Editing a helical minibinder against an XdhC Rossmann domain protein

The starting design is a helical minibinder of 94 residues, set against an XdhC Rossmann domain-containing protein from Chloroflexota.

Target sequence: MIIVGAGHIAIPLTTFAKTLNYRVVVIDARAAFATQERFPHADELIVAWPDEILSQRPLYPSTSVAVLTHDPKFDEPTLKVLLERHTGYIGAIGSRKTSAERAERLKQQGLSPEQLERIHGPIGLNIGATSPEEIALAIIAQIVAYRHDKQP

Starting design: SNYDKYDPDVLFRIYDIFEEYGEEMGALNPDFAYYLDLAREVIADVREYLEEGRYDYDLAVSLVFLFEDPELLEYIARQIAEEHPELNAFFENH

Predicted starting complex, target first:
């Protein structure tokens, strides 16, 4: 599992993913967030531009990516790289309003409707989540549901 | 327990402080101005949700973002103050 954005949701998401025996890579260009103190439990912690790292890493249909930066400067280039590759689950954080606005900007950047449909946005199952931990729970549940549907 | 740490009134007070120094900090570091501008957009959304009585996922995600952004803004402000000690008044009042 790859988590882009080392904020408050990424911490409990890493914990849940490790509990489910996922290998977890956390990527954030912002050194203030991507610290060992916040992520002692991640398998890899990478301070880098996410689009640059993800264009260089092998990505598989079994790879799940959660984009949690909530910052167009990082999340839109990241999503563009992911949608041009054969990744599995792709989710992106944001309100319904933010998710719709981002989809429109990505369309204006030349992404097809078929590519945009691959984004789970707003990220996570609709469980009425109201905390970082509950949002992370909704995300990991959506990822598990996605992987189950792909393993008949 | 976790919903209490995302109190909108606490949040708005924090951003009032950042706005007080926003022009000065933004002139010294464009990232401060950029993240403060992002926050202003989300604050407007949060105010709308609260006025409409919406306490759903959209409010929750917006509040999580707004509480993450002060950590980043404070980090940038500390970097600026290392080079411009006259701005240490920001940390003395907050």
């Amino acid at each position: 599992m790859i988590i882009v954005g080392a904020g408050h949701i990424a911490i409990p998401l890493t914990t849940f993913a490790k509990t489910l025996n996922y290998r977890v890579v956390v990527i954030d260009a912002r050194a203030a967030f991507a610290t060992q103190e916040r992520f002692p439990h991640a398998d890899e912690l990478i301070v880098a531009w996410p689009d640059e790292i993800l264009s260089q890493r092998p990505l598989y249909p079994s790879t799940s990516v959660a984009v949690l930066t909530h910052d167009p400067k990082f999340d839109e280039p990241t999503l563009k790289v992911l949608l041009e590759r054969h990744t599995g689950y792709i989710g992106a954080i944001g309100s319904r309003k933010t998710s719709a606005e981002r989809a429109e900007r990505l369309k204006q950047q030349g992404l097809s409707p078929e590519q945009l449909e691959r984004i789970h946005g707003p990220i996570g199952l609709n469980i009425g989540a109201t905390s970082p931990e509950e949002i992370a729970l909704a995300i990991i549940a959506q990822i598990v549901a996605y992987r189950h549907d792909k393993q008949p | 327990s976790n919903y209490d740490k995302y109190d909108p009134d606490v949040l708005f007070r924090i951003y009032d402080i950042f706005e007080e120094y926003g022009e000065e900090m933004g002139a010294l570091n464009p990232d401060f101005a950029y993240y403060l501008d992002l926050a202003r957009e989300v604050i407007a959304d949060v105010r709308e949700y609260l006025e409409e009585g919406r306490y759903d996922y959209d409010l929750a995600v917006s509040l999580v973002f707004l509480f993450e952004d002060p950590e980043l803004l404070e980090y940038i402000a500390r970097q600026i103050a290392e080079e411009h000690p006259e701005l240490n008044a920001f940390f003395e009042n907050h």

The binder lays its fourth helix across the target. At one end, binder Y57 and D58 meet target I135 and R96. In the middle, binder V61 and V64 rest against target I93 and I9, and farther along, binder E68, E71 and L72 reach target H8 and F33. The binder's third helix faces target D71 and K97, while its first contributes Y6 beside target H8.

All structures and binding effects here are model predictions, and experiments might show otherwise. Each round edits the parent, meaning the best design so far, and every edit is to the binder.

What happens with F67R, at a position in the fourth helix that only grazes target H8? The variant is expected to be a much weaker binder, so the parent stays. It has no reliable placement on the target, and so faint an original contact does not explain why.

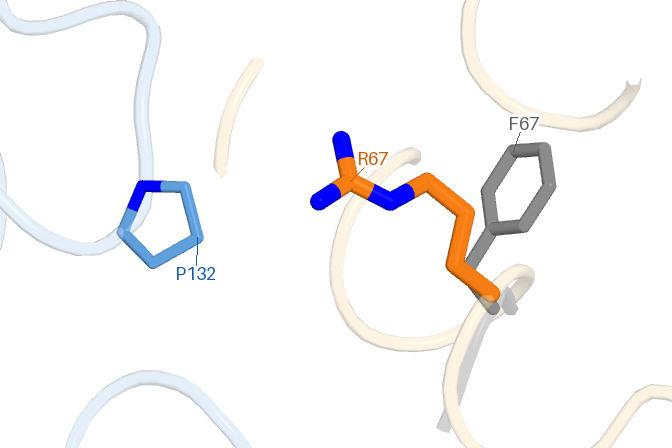
F67R near target P132, with the old side chain in gray, the new one in orange and the target in blue. Each close-up shows one of several predicted models, with close polar atoms joined by dashes; the description keeps to bonds found in a majority of the models.

How do D31Y and L38E fare, given that D31 brushes target K73 and L38 rests against target D71? They are expected to reduce affinity sharply and are dropped. No dependable complex emerges. An acid beside target D71 could be repelled, though the tyrosine may share the blame.

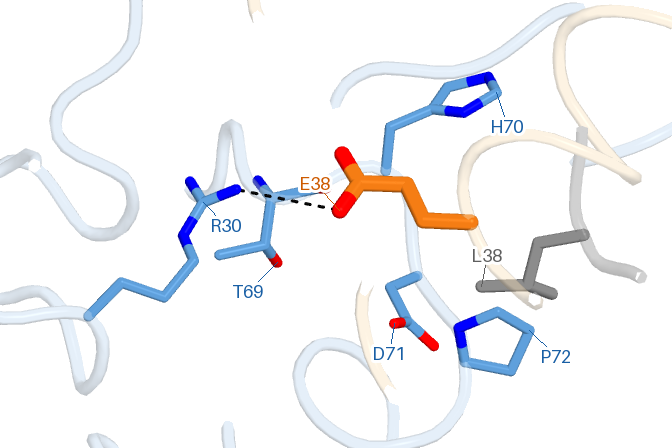
L38E among target R30, H70, D71 and P72.

Y57 lies against target P122 and I135 and hydrogen bonds to the backbone of I123, while E68 touches target G7 and H8 and bonds to the H8 backbone. What follows from Y57W with E68L? A far weaker binder is expected, with no clear binding position, and the parent stands. Tryptophan lacks tyrosine's hydroxyl and leucine has no polar tip, so either backbone bond may be the costly loss.

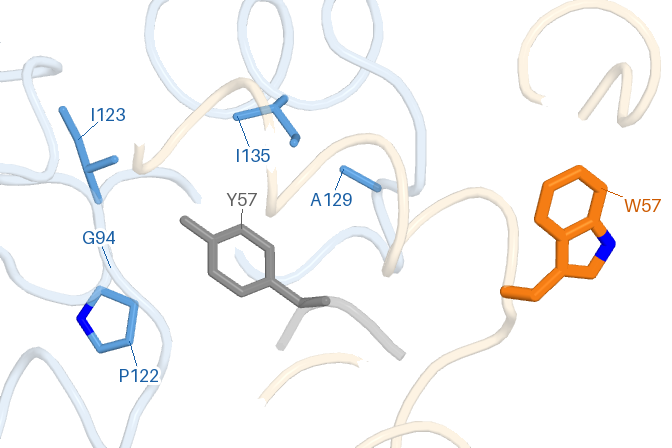
Y57W, overlaid on the parent's pose, near target P122, I123 and I135.

R54 sits near the like charge of target R96, whereas D58 touches target S95 and holds R96 by a salt bridge and a backbone hydrogen bond. What do R54V and D58S do together? They are expected to reduce affinity greatly, and neither is kept. The variant's position is uncertain. Giving up the acid at 58 plausibly costs more than relieving the repulsion gains.

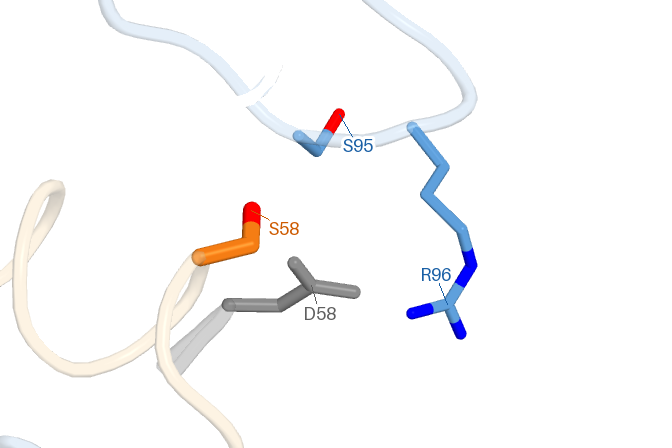
D58S beside target S95 and R96.

What about Y57V with D58K, changing the tyrosine against target P122 and I135 and the aspartate paired with target R96? This design is expected to be a much weaker binder and is set aside. It finds no convincing fit, perhaps because valine cannot match the tyrosine's reach and lysine brings positive charge up to an arginine.

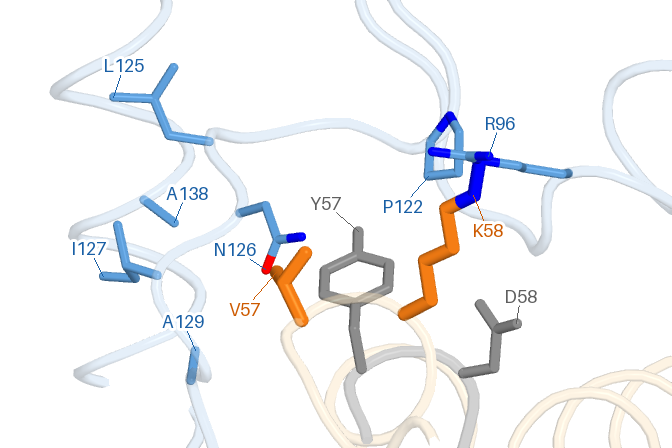
Y57V and D58K near target R96, P122 and A129.

E51 has no lasting contact with the target, and V64 nestles against target I9 and P132. How does the design respond to E51A and V64I? The pair is expected to enhance affinity and is carried forward. A51 stays clear, and I64 keeps the same partners. Its extra carbon may fill this nonpolar patch better, although an indirect effect of A51 remains possible.

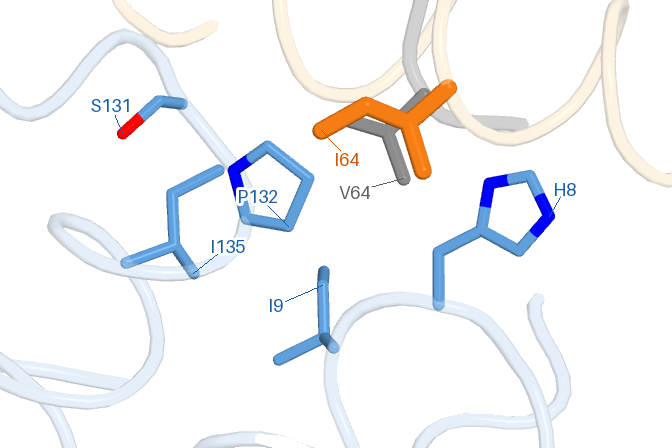
V64I among target H8, I9, P132 and I135.

In this parent, neither I14, in the second helix, nor F67 touches the target consistently. What comes of I14H with F67R? The result is expected to be a stronger binder and becomes the parent. R67 now leans on target H8, H14 makes no steady contact, and binder Y3 lets go of target T130. Since F67R alone fared badly in the starting design, its effect seems to depend on H14, the inherited edits or both.

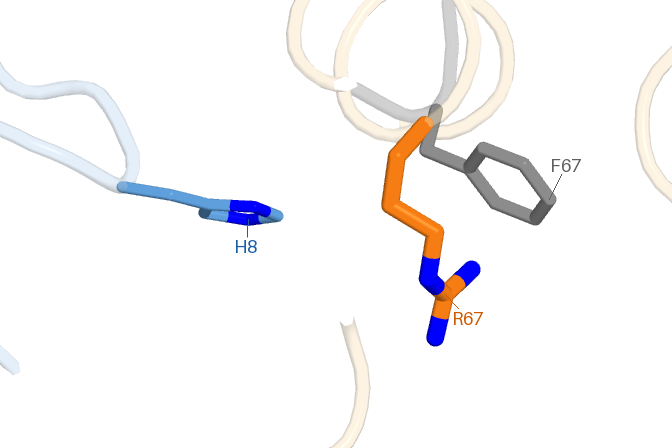
F67R beside target H8.

D45 forms a salt bridge with target K97, and Y49 lightly touches target S95 and K97. What is the effect of D45L and Y49M? Together they are expected to reduce affinity severely, leaving the parent in place. No trustworthy complex forms. Two nonpolar side chains probably suit this polar edge poorly, as neither can balance the lysine's charge.

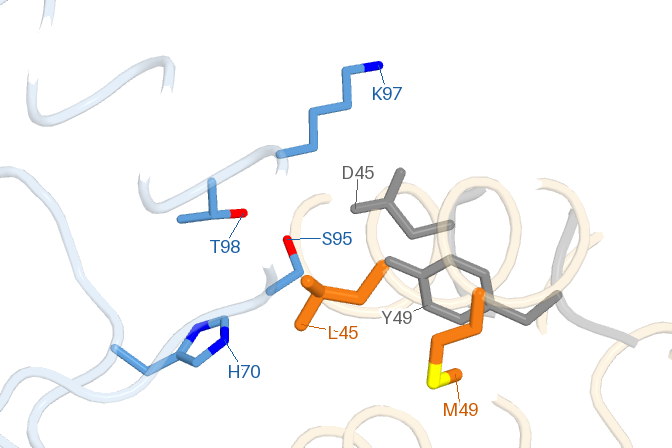
D45L and Y49M near target S95, K97 and T98.

Does M25Q matter, at a second-helix position with no regular target contact? It is expected to give a weaker binder and is discarded. Q25 is likewise out of contact, yet binder E71 loses a salt bridge to target R38. The polar side chain might disturb the binder's own packing, but the contacts establish no cause.

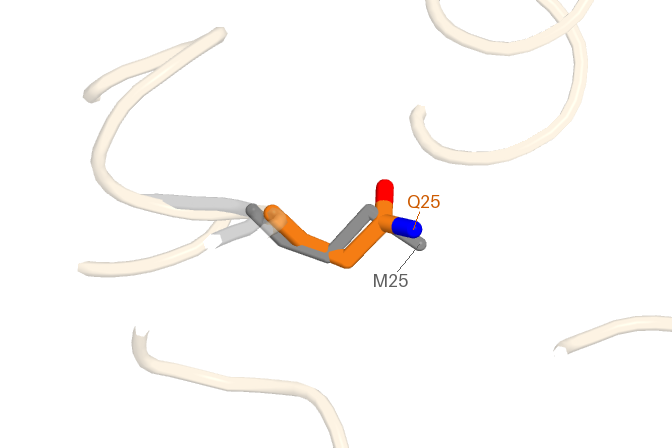
M25Q, with no target residue close enough to draw.

And what of D69L, which replaces a fourth-helix residue that makes no steady contact with the target? This edit is expected to enhance affinity and is kept. L69 does not engage the target either, but binder E48 gains a salt bridge to target K97, while binder Y34, Y35 and L38 lose contacts with target K73, D71 and P72, respectively. Leucine favors helices more than aspartate does and may help the binder settle differently.

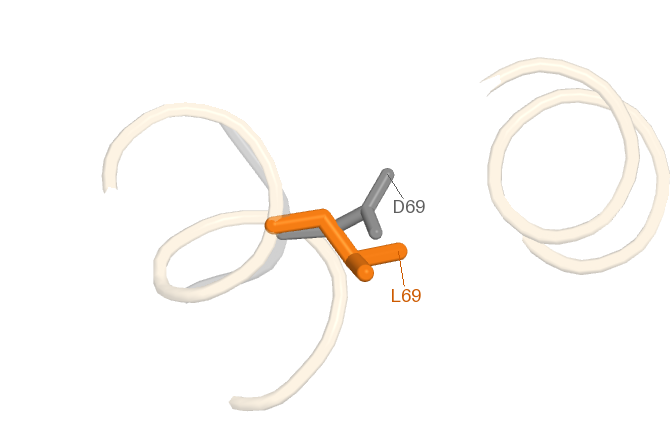
D69L, with no target residue near enough to show.

S62 and P70 also lie in the fourth helix without a stable target contact. Where do S62D and P70V lead? A stronger binder is expected, and it takes over as parent. D62 hydrogen bonds to target H70, while V70 remains out of contact. Binder Y6 gains a hydrogen bond and packing with target H8, and binder F65 reaches target D71, though binder Y35 and E71 lose links to target D71 and R38. The new bond to the histidine could help, as could removing a proline from the helix.

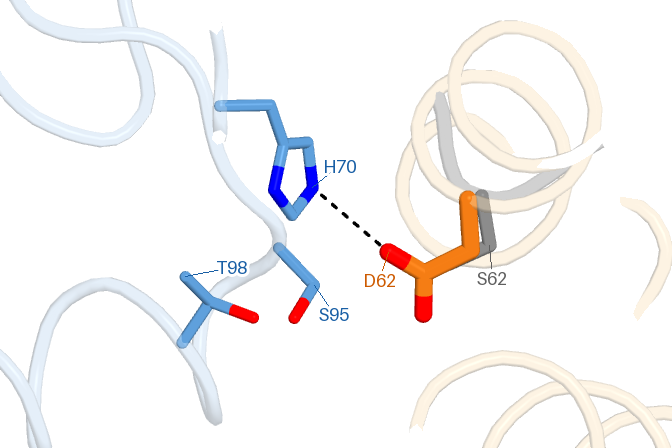
S62D near target H70, S95 and T98.

Y6 bonds to target H8 and rests on H8 and P132, while Y57 still meets target P122, I123 and I135. How do Y6K and Y57M compare? They are expected to reduce affinity, so both tyrosines stay. K6 holds no steady contact, M57 retains only target I135, and binder V61, F65 and L72 each lose a contact. Flexible chains seem poor substitutes for rings that both pack and hydrogen bond, though the two effects cannot be separated.

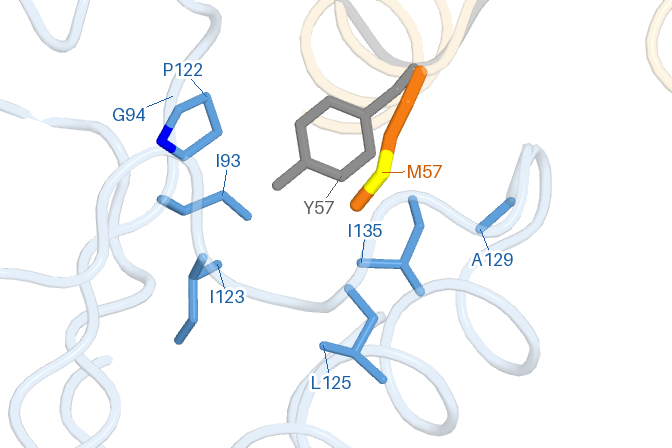
Y57M near target P122, I123 and I135.

What does L72I do, where leucine lies against target R30 and F33? Affinity is expected to stay about the same, and the parent is retained. I72 touches the same residues, suggesting that this spot accepts either shape of nonpolar side chain.

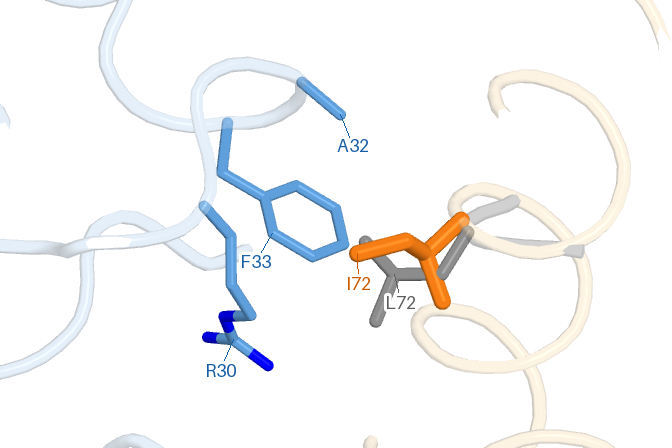
L72I beside target R30, A32 and F33.

L38 contacts target D71, and I64 contacts target I9 and P132. What results from L38F with I64L? The variant is expected to be a weaker binder and goes no further. F38 adds target P72 and L64 keeps its partners, but binder Y6 loses target H8 and binder V61 loses target S95. The larger ring or the altered branching may nudge the binder out of place.

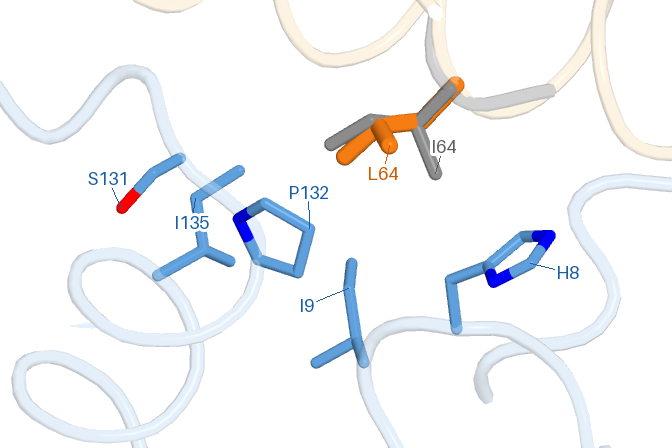
I64L among target H8, I9, P132 and I135.

Binder E71 hydrogen bonds to target H8 and touches target F33, while L38 still lies on target D71. What do L38D and E71I bring? They are expected to reduce affinity and are not adopted. D38 faces the like charge of target D71, and I71 keeps only target F33. Binder R67 and E68 gain hydrogen bonds to target H8, but binder Y6 loses that histidine and binder V61 leaves target S95. Repulsion would fit the earlier L38E result, though the lost glutamate may also matter.

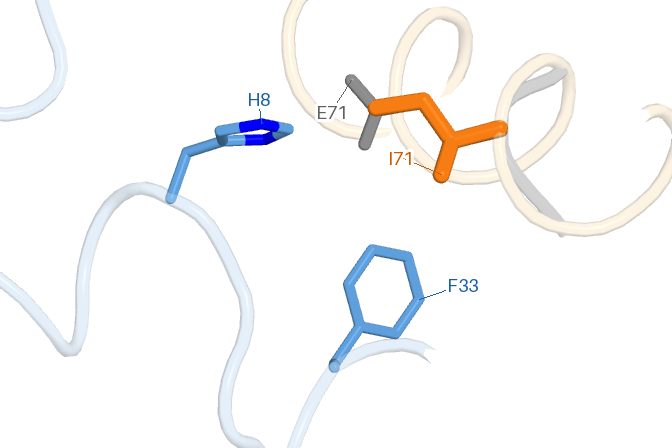
E71I beside target H8 and F33.

How do I64Y and E71Y fare, replacing the isoleucine on target I9 and P132 and the glutamate on target H8 and F33? A weaker binder is expected, and the parent remains. Y64 leaves target I9, spreads over target T130, S131, P132 and I135, and bonds to the T130 backbone. Y71 keeps only target F33. Binder Y6 loses its H8 bond and P132 contact, and binder E68 leaves target G7. The added bulk may crowd this region, or the missing glutamate bond may be responsible.

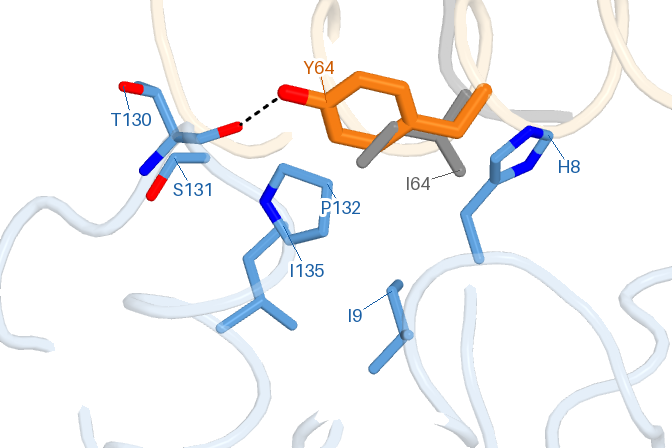
I64Y among target I9, T130, S131, P132 and I135.

The best design overall carries I14H, E51A, S62D, V64I, F67R, D69L and P70V. It is expected to be a far stronger binder than the starting design, and its interface is predicted with confidence.

Final design: SNYDKYDPDVLFRHYDIFEEYGEEMGALNPDFAYYLDLAREVIADVREYLAEGRYDYDLAVDLIFLRELVELLEYIARQIAEEHPELNAFFENH

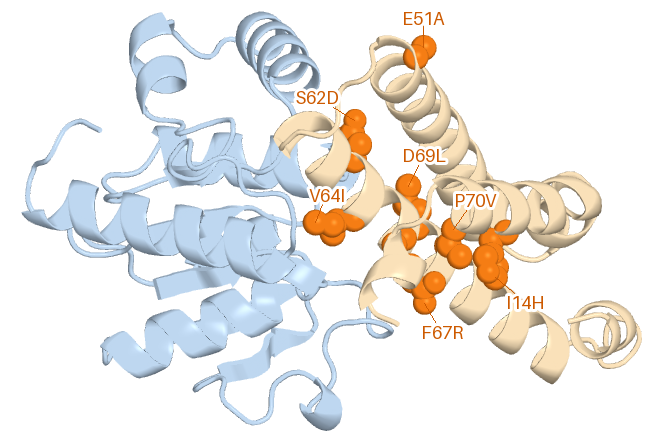
The final complex, with the target in pale blue, the binder in pale orange and the changed side chains as orange spheres.

The predictions favor a fourth helix with a compact nonpolar middle and polar anchors on either side. On the binder, that means V61 against target I93, isoleucine at 64 against target I9 and P132, and leucine or isoleucine at 72 against target F33. They favor tyrosine at 57 to reach the target's I123 backbone, and acids at 56 and 58 for target R96, at 45 and 48 for target K97, and at 62 for target H70. Around target H8, they favor binder Y6, E68 and E71.

They disfavor an acid at binder position 38 beside target D71, tyrosine at 64, glutamine at 25, and replacing those polar anchors. Most of these preferences rest on paired edits, so they are firmer about regions than about single residues. Positions away from the target count too, and the predictions favor leucine over aspartate at 69.